# Antibody mutants against a DUF6966 domain-containing protein

The target is a DUF6966 domain-containing protein from Alphaproteobacteria: MKPPNLHPDLVDFMESLTHLEKLLAQHEKGHWLKKVRRVRQIAENSDGYCVQLFLGLYGGMGSFNDLVLDAPASANDLLHRERRRAYELAQVLR

The starting antibody Fv, with its heavy chain (HC) and light chain (LC) each numbered sequentially: VH: EVQLVQSGAEVKKPGESLKISCKGSGYDFEYDPVGWVRQMPGKGLEWMGYIFTFFSTIRYSEKFKVQVTISADKSISTAYLQWSSLKASDTAMYYCAREKYTSPSTTALDVWGQGTLVTVSS VL: DIVMTQTPLSLSVTPGQPASISCRSSQSLATSGGKNLLHWYLQKPGQSPQLLIYEASKRASGVPDRFSGSGSGTDFTLKISRVEAEDVGVYYCMQNLYRLSTFGQGTKVEIK

This is the structural model for those sequences.
Amino acid sequence: MKPPNLHPDLVDFMESLTHLEKLLAQHEKGHWLKKVRRVRQIAENSDGYCVQLFLGLYGGMGSFNDLVLDAPASANDLLHRERRRAYELAQVLR
Amino acid sequence: EVQLVQSGAEVKKPGESLKISCKGSGYDFEYDPVGWVRQMPGKGLEWMGYIFTFFSTIRYSEKFKVQVTISADKSISTAYLQWSSLKASDTAMYYCAREKYTSPSTTALDVWGQGTLVTVSS
Amino acid sequence: DIVMTQTPLSLSVTPGQPASISCRSSQSLATSGGKNLLHWYLQKPGQSPQLLIYEASKRASGVPDRFSGSGSGTDFTLKISRVEAEDVGVYYCMQNLYRLSTFGQGTKVEIK
Repeated sequence: MKPPNLHPDLVDFMESLTHLEKLLAQHEKGHWLKKVRRVRQIAENSDGYCVQLFLGLYGGMGSFNDLVLDAPASANDLLHRERRRAYELAQVLR
Repeated sequence: EVQLVQSGAEVKKPGESLKISCKGSGYDFEYDPVGWVRQMPGKGLEWMGYIFTFFSTIRYSEKFKVQVTISADKSISTAYLQWSSLKASDTAMYYCAREKYTSPSTTALDVWGQGTLVTVSS
Repeated sequence: DIVMTQTPLSLSVTPGQPASISCRSSQSLATSGGKNLLHWYLQKPGQSPQLLIYEASKRASGVPDRFSGSGSGTDFTLKISRVEAEDVGVYYCMQNLYRLSTFGQGTKVEIK
């Protein structure tokens, strides 16, 4: 079912959240998976609060941006790219 | 050497189904999206959509999302573009192209297939 | 969708003379990291498109330095400092902000 009349940047942000969730479900399976999954669930309700929750993951040392997966380099490439994409979209949506 | 090799030209009649392929080699196929681009005779390039096989994500441009199906089989590094019922207006050249998403990421369509000419006429 | 508008749609150029192609987007293509996700492609007669310039200004591997790209935000330019016969074809700009890509209409470059 396609979302009717959602802002295109929100649709793209939700896609990045889904991608991040898959990477974390395969390679992390813990703290960050739980946080990203909650952000995605809130985003499914078209609740703009999801943007502020996502940006909150980037605070301080040991933040989401510092995460490195115990996984092949290609998986960490995807994490880096999706993290950056989601961050940039969140900045646009705030 | 990174390559995308597409299936051969097709001549079809309206109402027939068709599935064309795009096989990647020389890179980790599932980690960079494959996009599809249409070029009608004498016209410009039109982006149709992509598949990102690692994430099982498919997105279509609004114009194409009910007209074609994009899919892939990552076990053989192959993406597909498919019609259930061809129209004469589907006559075009169809390209697949890789979006360079992994490092060094450019987001550009940096490798293109040779194209598959689809001709639909009665 | 982000609309990409190219001007001119056609150029006829004397060999050795410069050429300039404009591409405008309906919204900014800049990322927070300072990149502009605008790419240029050349489709020579009878060939697949090939990447020429990526991220507004970076030449793809093997592209001669007579090709340069510039611009940011919504306005971008491709320049060929001295057009050669092998540069004939159709030039396309493309945006790839968040993978909802769109192409410009194309600019046909011919030799007089």

Every structure and effect described here comes from a computational prediction of the complex, not from a measurement.

## The light-chain loops and the aromatic residues of CDR-H2

What does LC T31→Y do in CDR-L1? It is computed to be favorable, and this mutant becomes the running best. The threonine rests against target E88, whereas the tyrosine hydrogen-bonds to target D12 and lies against L89. LC S32 takes over the E88 contact, and LC Y98 gains a hydrogen bond to target D9. The longer side chain probably helps by reaching both a polar and a nonpolar partner.

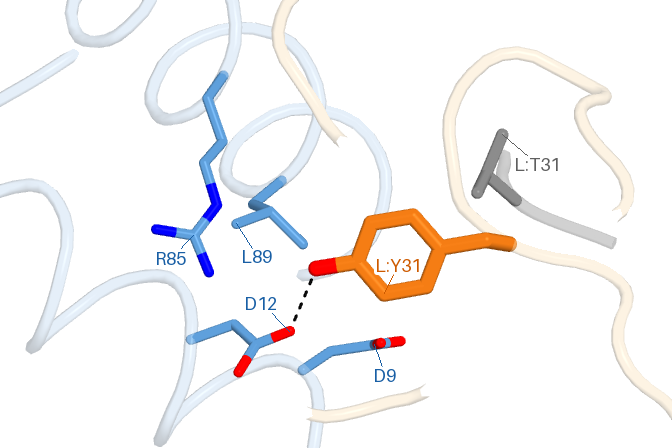
LC T31→Y near target D9, D12, R85 and L89, with the old binder laid onto the new pose, the old side chain gray, the new one orange and target residues blue. Each close-up shows one of several predicted models, with close polar atoms joined by dashes; a bond that most other predictions lack is treated as absent in the text.

How does the design respond to HC F55→L together with LC Y31→R? It ranks far lower, and neither mutation is kept. In the running best, HC F55 nestles among target H19, K22, L23 and L78, while LC Y31 spans target D12 and L89. The mutant cannot be placed reliably on the target, so its contacts are unknown. Losing either ring could be responsible.

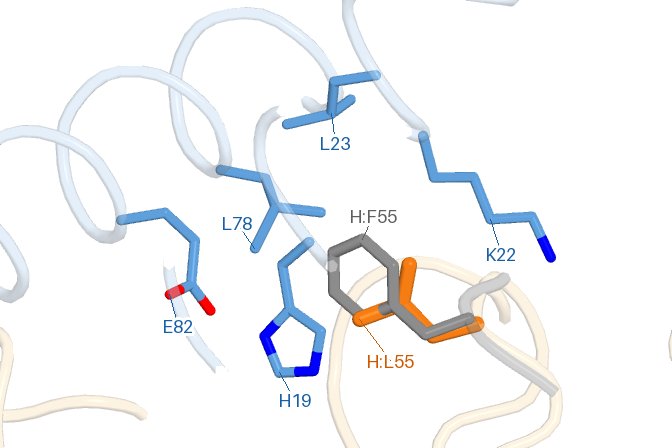
HC F55→L with target H19, K22, L23, L78 and E82.

What happens with HC F52→W and LC R99→F? The pair is expected to hurt and is set aside. The tryptophan keeps the contact with target L78 and adds H19. In CDR-L3, the phenylalanine leans on target R85 but cannot replace the arginine's salt bridge to target E15. That lost charge pair is a plausible cause, although the two mutations are not separated.

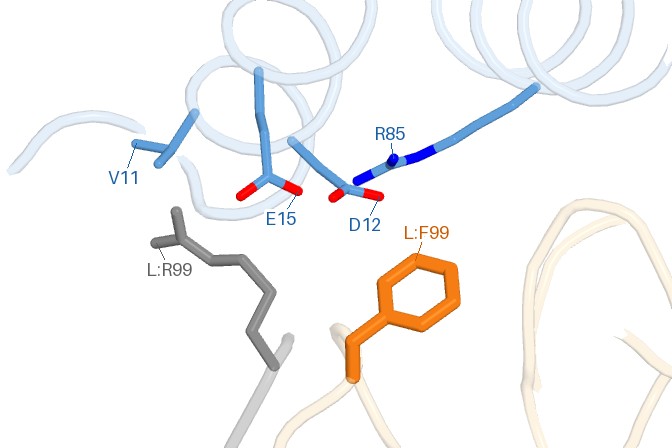
LC R99→F with target V11, D12, E15 and R85.

What is the effect of LC Y98→F, which removes only a hydroxyl? It brings a large predicted loss, so tyrosine stays. In this design LC Y98 lies along target P8, D9 and D12 and hydrogen-bonds to D9. Phenylalanine cannot make that side-chain bond, which may matter here, but the mutant's placement is too uncertain to confirm it.

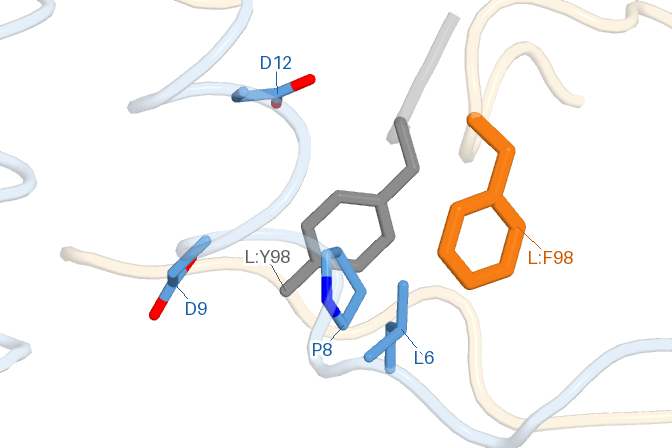
LC Y98→F with target L6, P8, D9 and D12.

How does LC Y98→Q fare at the same position? It ranks lower than the running best and is dropped. Glutamine only grazes target P8 and D12, the bond to D9 is gone, and LC Y31 loses its hydrogen bond to target D12. With these neighbors, the tyrosine seems to steady both light-chain loops against the acidic patch.

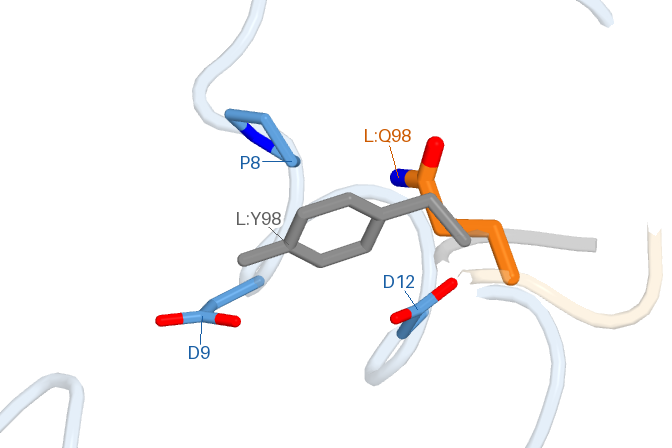
LC Y98→Q with target P8, D9 and D12.

## The heavy-chain loops and their light-chain neighbors

What follows when HC D28→Q and HC K100→Q each remove a charge? The result is computed to be unfavorable, and the running best stands. HC D28 touches and hydrogen-bonds to target S74, which glutamine scarcely reaches. HC K100 sits near the like-charged target R81, while its replacement has no lasting contact. Several CDR-H2 contacts also shift. Any relief of repulsion is apparently outweighed, perhaps by the loss at target S74.

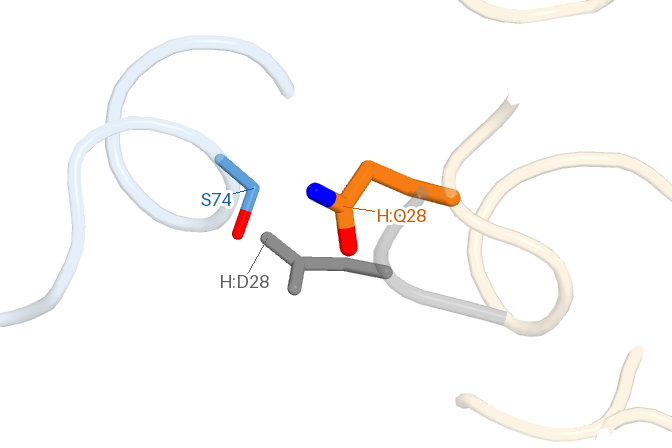
HC D28→Q with target S74.

Where does a mutant with HC F54→Y and LC L37→A rank? It ranks higher, and both mutations are carried forward. The HC 54 ring moves from target K22, L23 and Q26 to the nonpolar pair L23 and L78. CDR-H1 rearranges too: HC D28 lets go of target S74, HC Y31 hydrogen-bonds to S74 and makes a backbone hydrogen bond with target R81, and HC D32 forms a salt bridge with R81. LC 37 has no persistent target contact in either form, and this mutant alone cannot divide the credit.

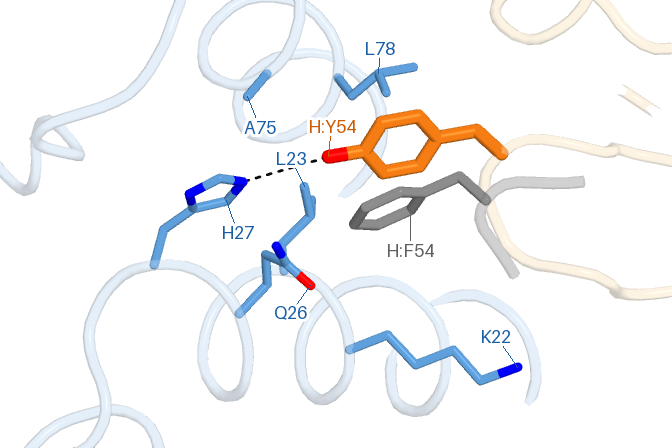
HC F54→Y with target K22, L23, Q26, H27, A75 and L78.

What comes of combining HC P104→A with LC Y98→Q? This mutant is expected to be a much weaker binder and is not kept. HC 104 slides from target R81 and R84 to R85. LC Y98, which now touches target D12, E88 and L89 and has a backbone hydrogen bond with R85, gives way to a glutamine touching only target P8. HC Y50 and HC R59 also lose contacts with target E15, suggesting that the disturbance spreads beyond the mutated sites.

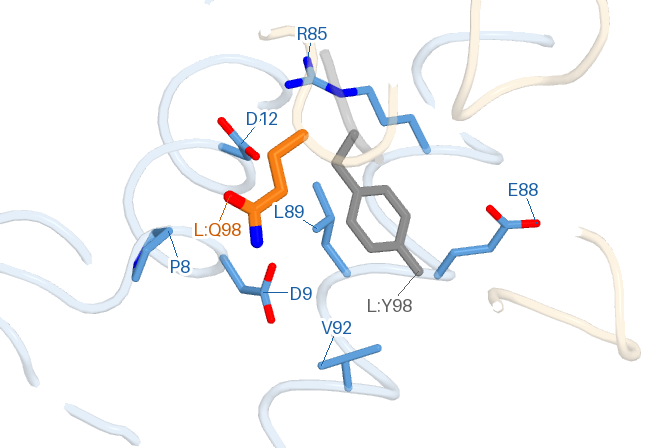
LC Y98→Q with target P8, D9, D12, R85, E88, L89 and V92.

What do the added charges of HC S56→D and HC S105→R bring? They give a predicted gain and join the running best. HC 56 merely brushes target K22 before and after. HC 105 trades a hydrogen bond to target E88 for a salt bridge with D9 and contact with L89, while LC Y98 loses its backbone bond with target R85. Arginine's long stem and positive tip suit a leucine flanked by acids, making it the likelier contributor, though it is not tested alone.

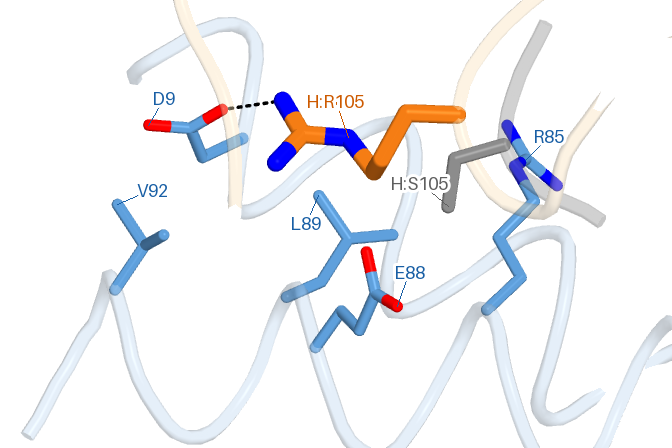
HC S105→R with target D9, R85, E88, L89 and V92.

## The charged center and its surroundings

How do HC R59→E and LC Y98→F perform together? They are computed to be unfavorable, and neither is retained. HC R59 forms salt bridges with target D12 and E15, whereas glutamate puts a negative charge beside E15. LC 98 keeps target P8 but loses D9 and D12. The charge reversal looks costly, but LC Y98→F has already ranked far lower alone and may share the blame.

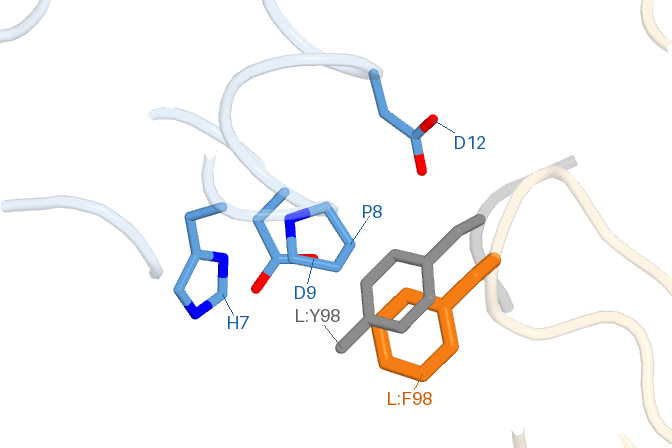
LC Y98→F with target H7, P8, D9 and D12.

Does it matter if LC A37→L restores the starting residue? The reversal is expected to hurt, so alanine remains. Neither side chain holds a contact with the target, yet with leucine HC Y31 leaves target S74 for D77 and R81. This single mutation shows a predicted preference for alanine here. The effect is presumably indirect, perhaps through how the loops sit together, and the contacts do not settle it.

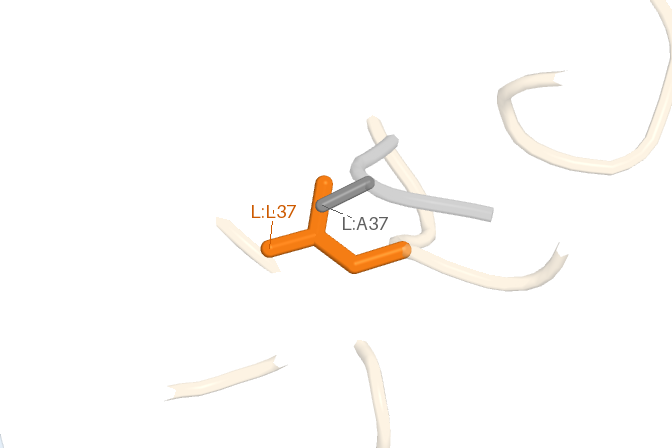
LC A37→L, with no target residue near enough to draw.

What if HC F55→Q and HC P104→K make two nonpolar positions polar? The predicted loss is large, and the running best is unchanged. HC F55 fits among target H19, K22, L23, L78 and E82, and HC P104 lies against target R84, R85 and E88. The mutant has no dependable pose. Glutamine may fill the ring's site poorly and lysine may be repelled by the target's arginines, but these effects cannot be told apart.

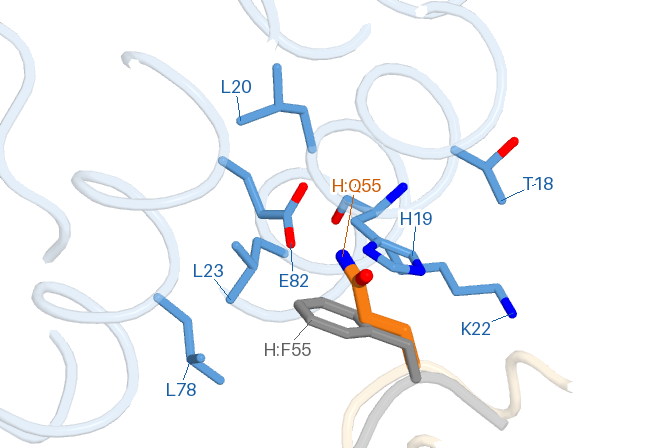
HC F55→Q, laid onto the earlier design's pose, with target T18, H19, L20, K22, L23, L78 and E82.

What does reversing a charge with LC R99→D do? The mutant is expected to be a weaker binder, so arginine is retained. LC R99 makes salt bridges with target E15 and E82 despite the nearby positive R85. Aspartate pairs with target R85 but faces the negative D12 and E15, and HC D32 loses its bridge to target R81. This spot appears to act as an acidic site overall, which also fits the result with LC R99→F.

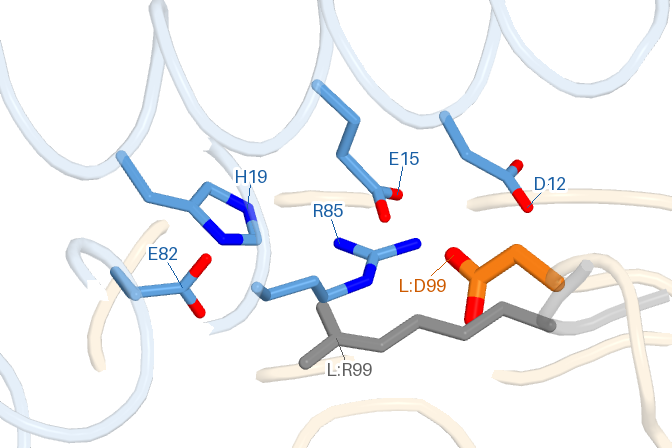
LC R99→D with target D12, E15, H19, E82 and R85.

How does HC D56→S combined with HC P104→A compare? It ranks about the same, and the running best stays. HC 56 gives up only a glancing contact with target K22. Alanine at HC 104 loses target E88 but still meets R84 and R85, and HC R105 switches its salt bridge from target D9 to E88. Unless their effects cancel, neither the aspartate nor the proline seems essential.

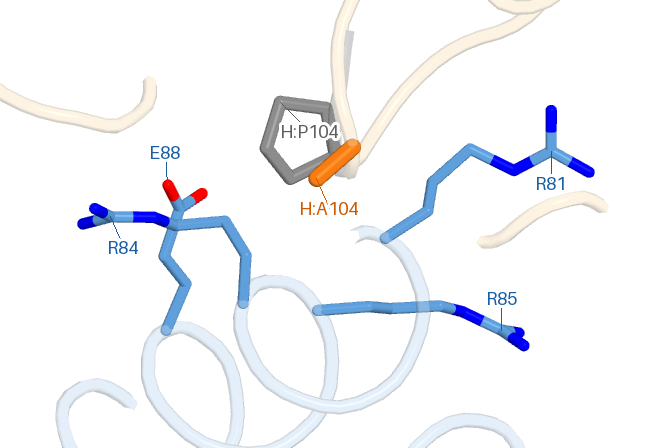
HC P104→A with target R81, R84, R85 and E88.

What does LC Y98→Q do in the present running best? Here it is expected to help, and it is kept. The tyrosine touches target P8, D9 and D12, while glutamine holds only P8, but LC R99 gains a backbone hydrogen bond with target D12. In the designs where this mutation ranks lower, the tyrosine has a hydrogen bond to target D9 or R85. With HC D56 and HC R105 present it has neither, which may make it easier to replace.

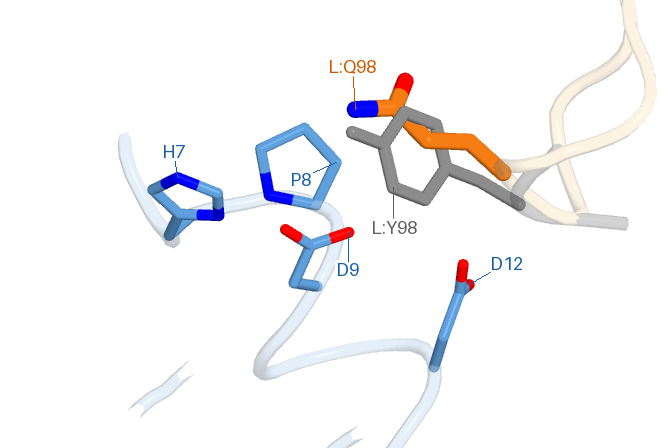
LC Y98→Q with target H7, P8, D9 and D12.

## The whole interface

The overall best design ranks far higher than the start and has a confidently predicted interface. It carries HC F54→Y, S56→D and S105→R, with LC T31→Y, L37→A and Y98→Q.

Its sequence is: VH: EVQLVQSGAEVKKPGESLKISCKGSGYDFEYDPVGWVRQMPGKGLEWMGYIFTYFDTIRYSEKFKVQVTISADKSISTAYLQWSSLKASDTAMYYCAREKYTSPRTTALDVWGQGTLVTVSS VL: DIVMTQTPLSLSVTPGQPASISCRSSQSLAYSGGKNALHWYLQKPGQSPQLLIYEASKRASGVPDRFSGSGSGTDFTLKISRVEAEDVGVYYCMQNLQRLSTFGQGTKVEIK

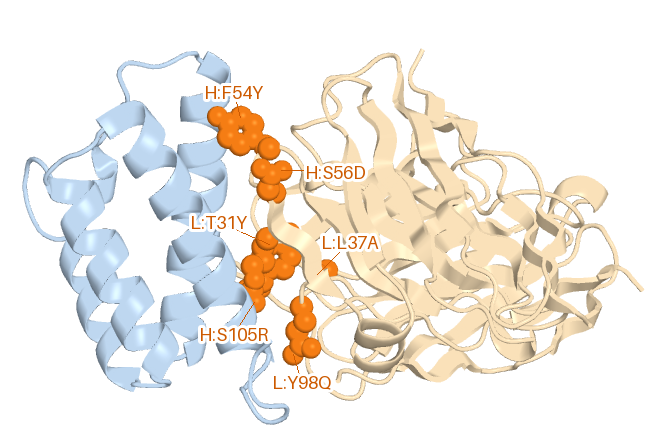
The final complex, with the target pale blue, the binder pale orange and side chains that differ from the start as orange spheres.

The predictions favor aromatic residues in CDR-H2 over target H19, K22, L23 and L78. HC F55 sits at the center, flanked by HC F52 and HC Y54, while HC T57 hydrogen-bonds to target H19. Both mutants lacking HC F55 rank far lower, although each carries another mutation.

Around target D12 and E15, they favor positive side chains at HC 59 and LC 99, supported by a hydrogen bond from HC Y50. Target R81 is met by the acidic HC D32 and by HC Y31 and HC Y101. A compact proline or alanine suits HC 104, and arginine at HC 105 reaches target E88 and L89. LC 37 is better as alanine than leucine, while the choice of tyrosine or glutamine at LC 98 depends on its neighbors.

On these predictions, the things to avoid are acidic residues facing target D12 and E15, loss of the ring at HC 55, and phenylalanine at LC 98.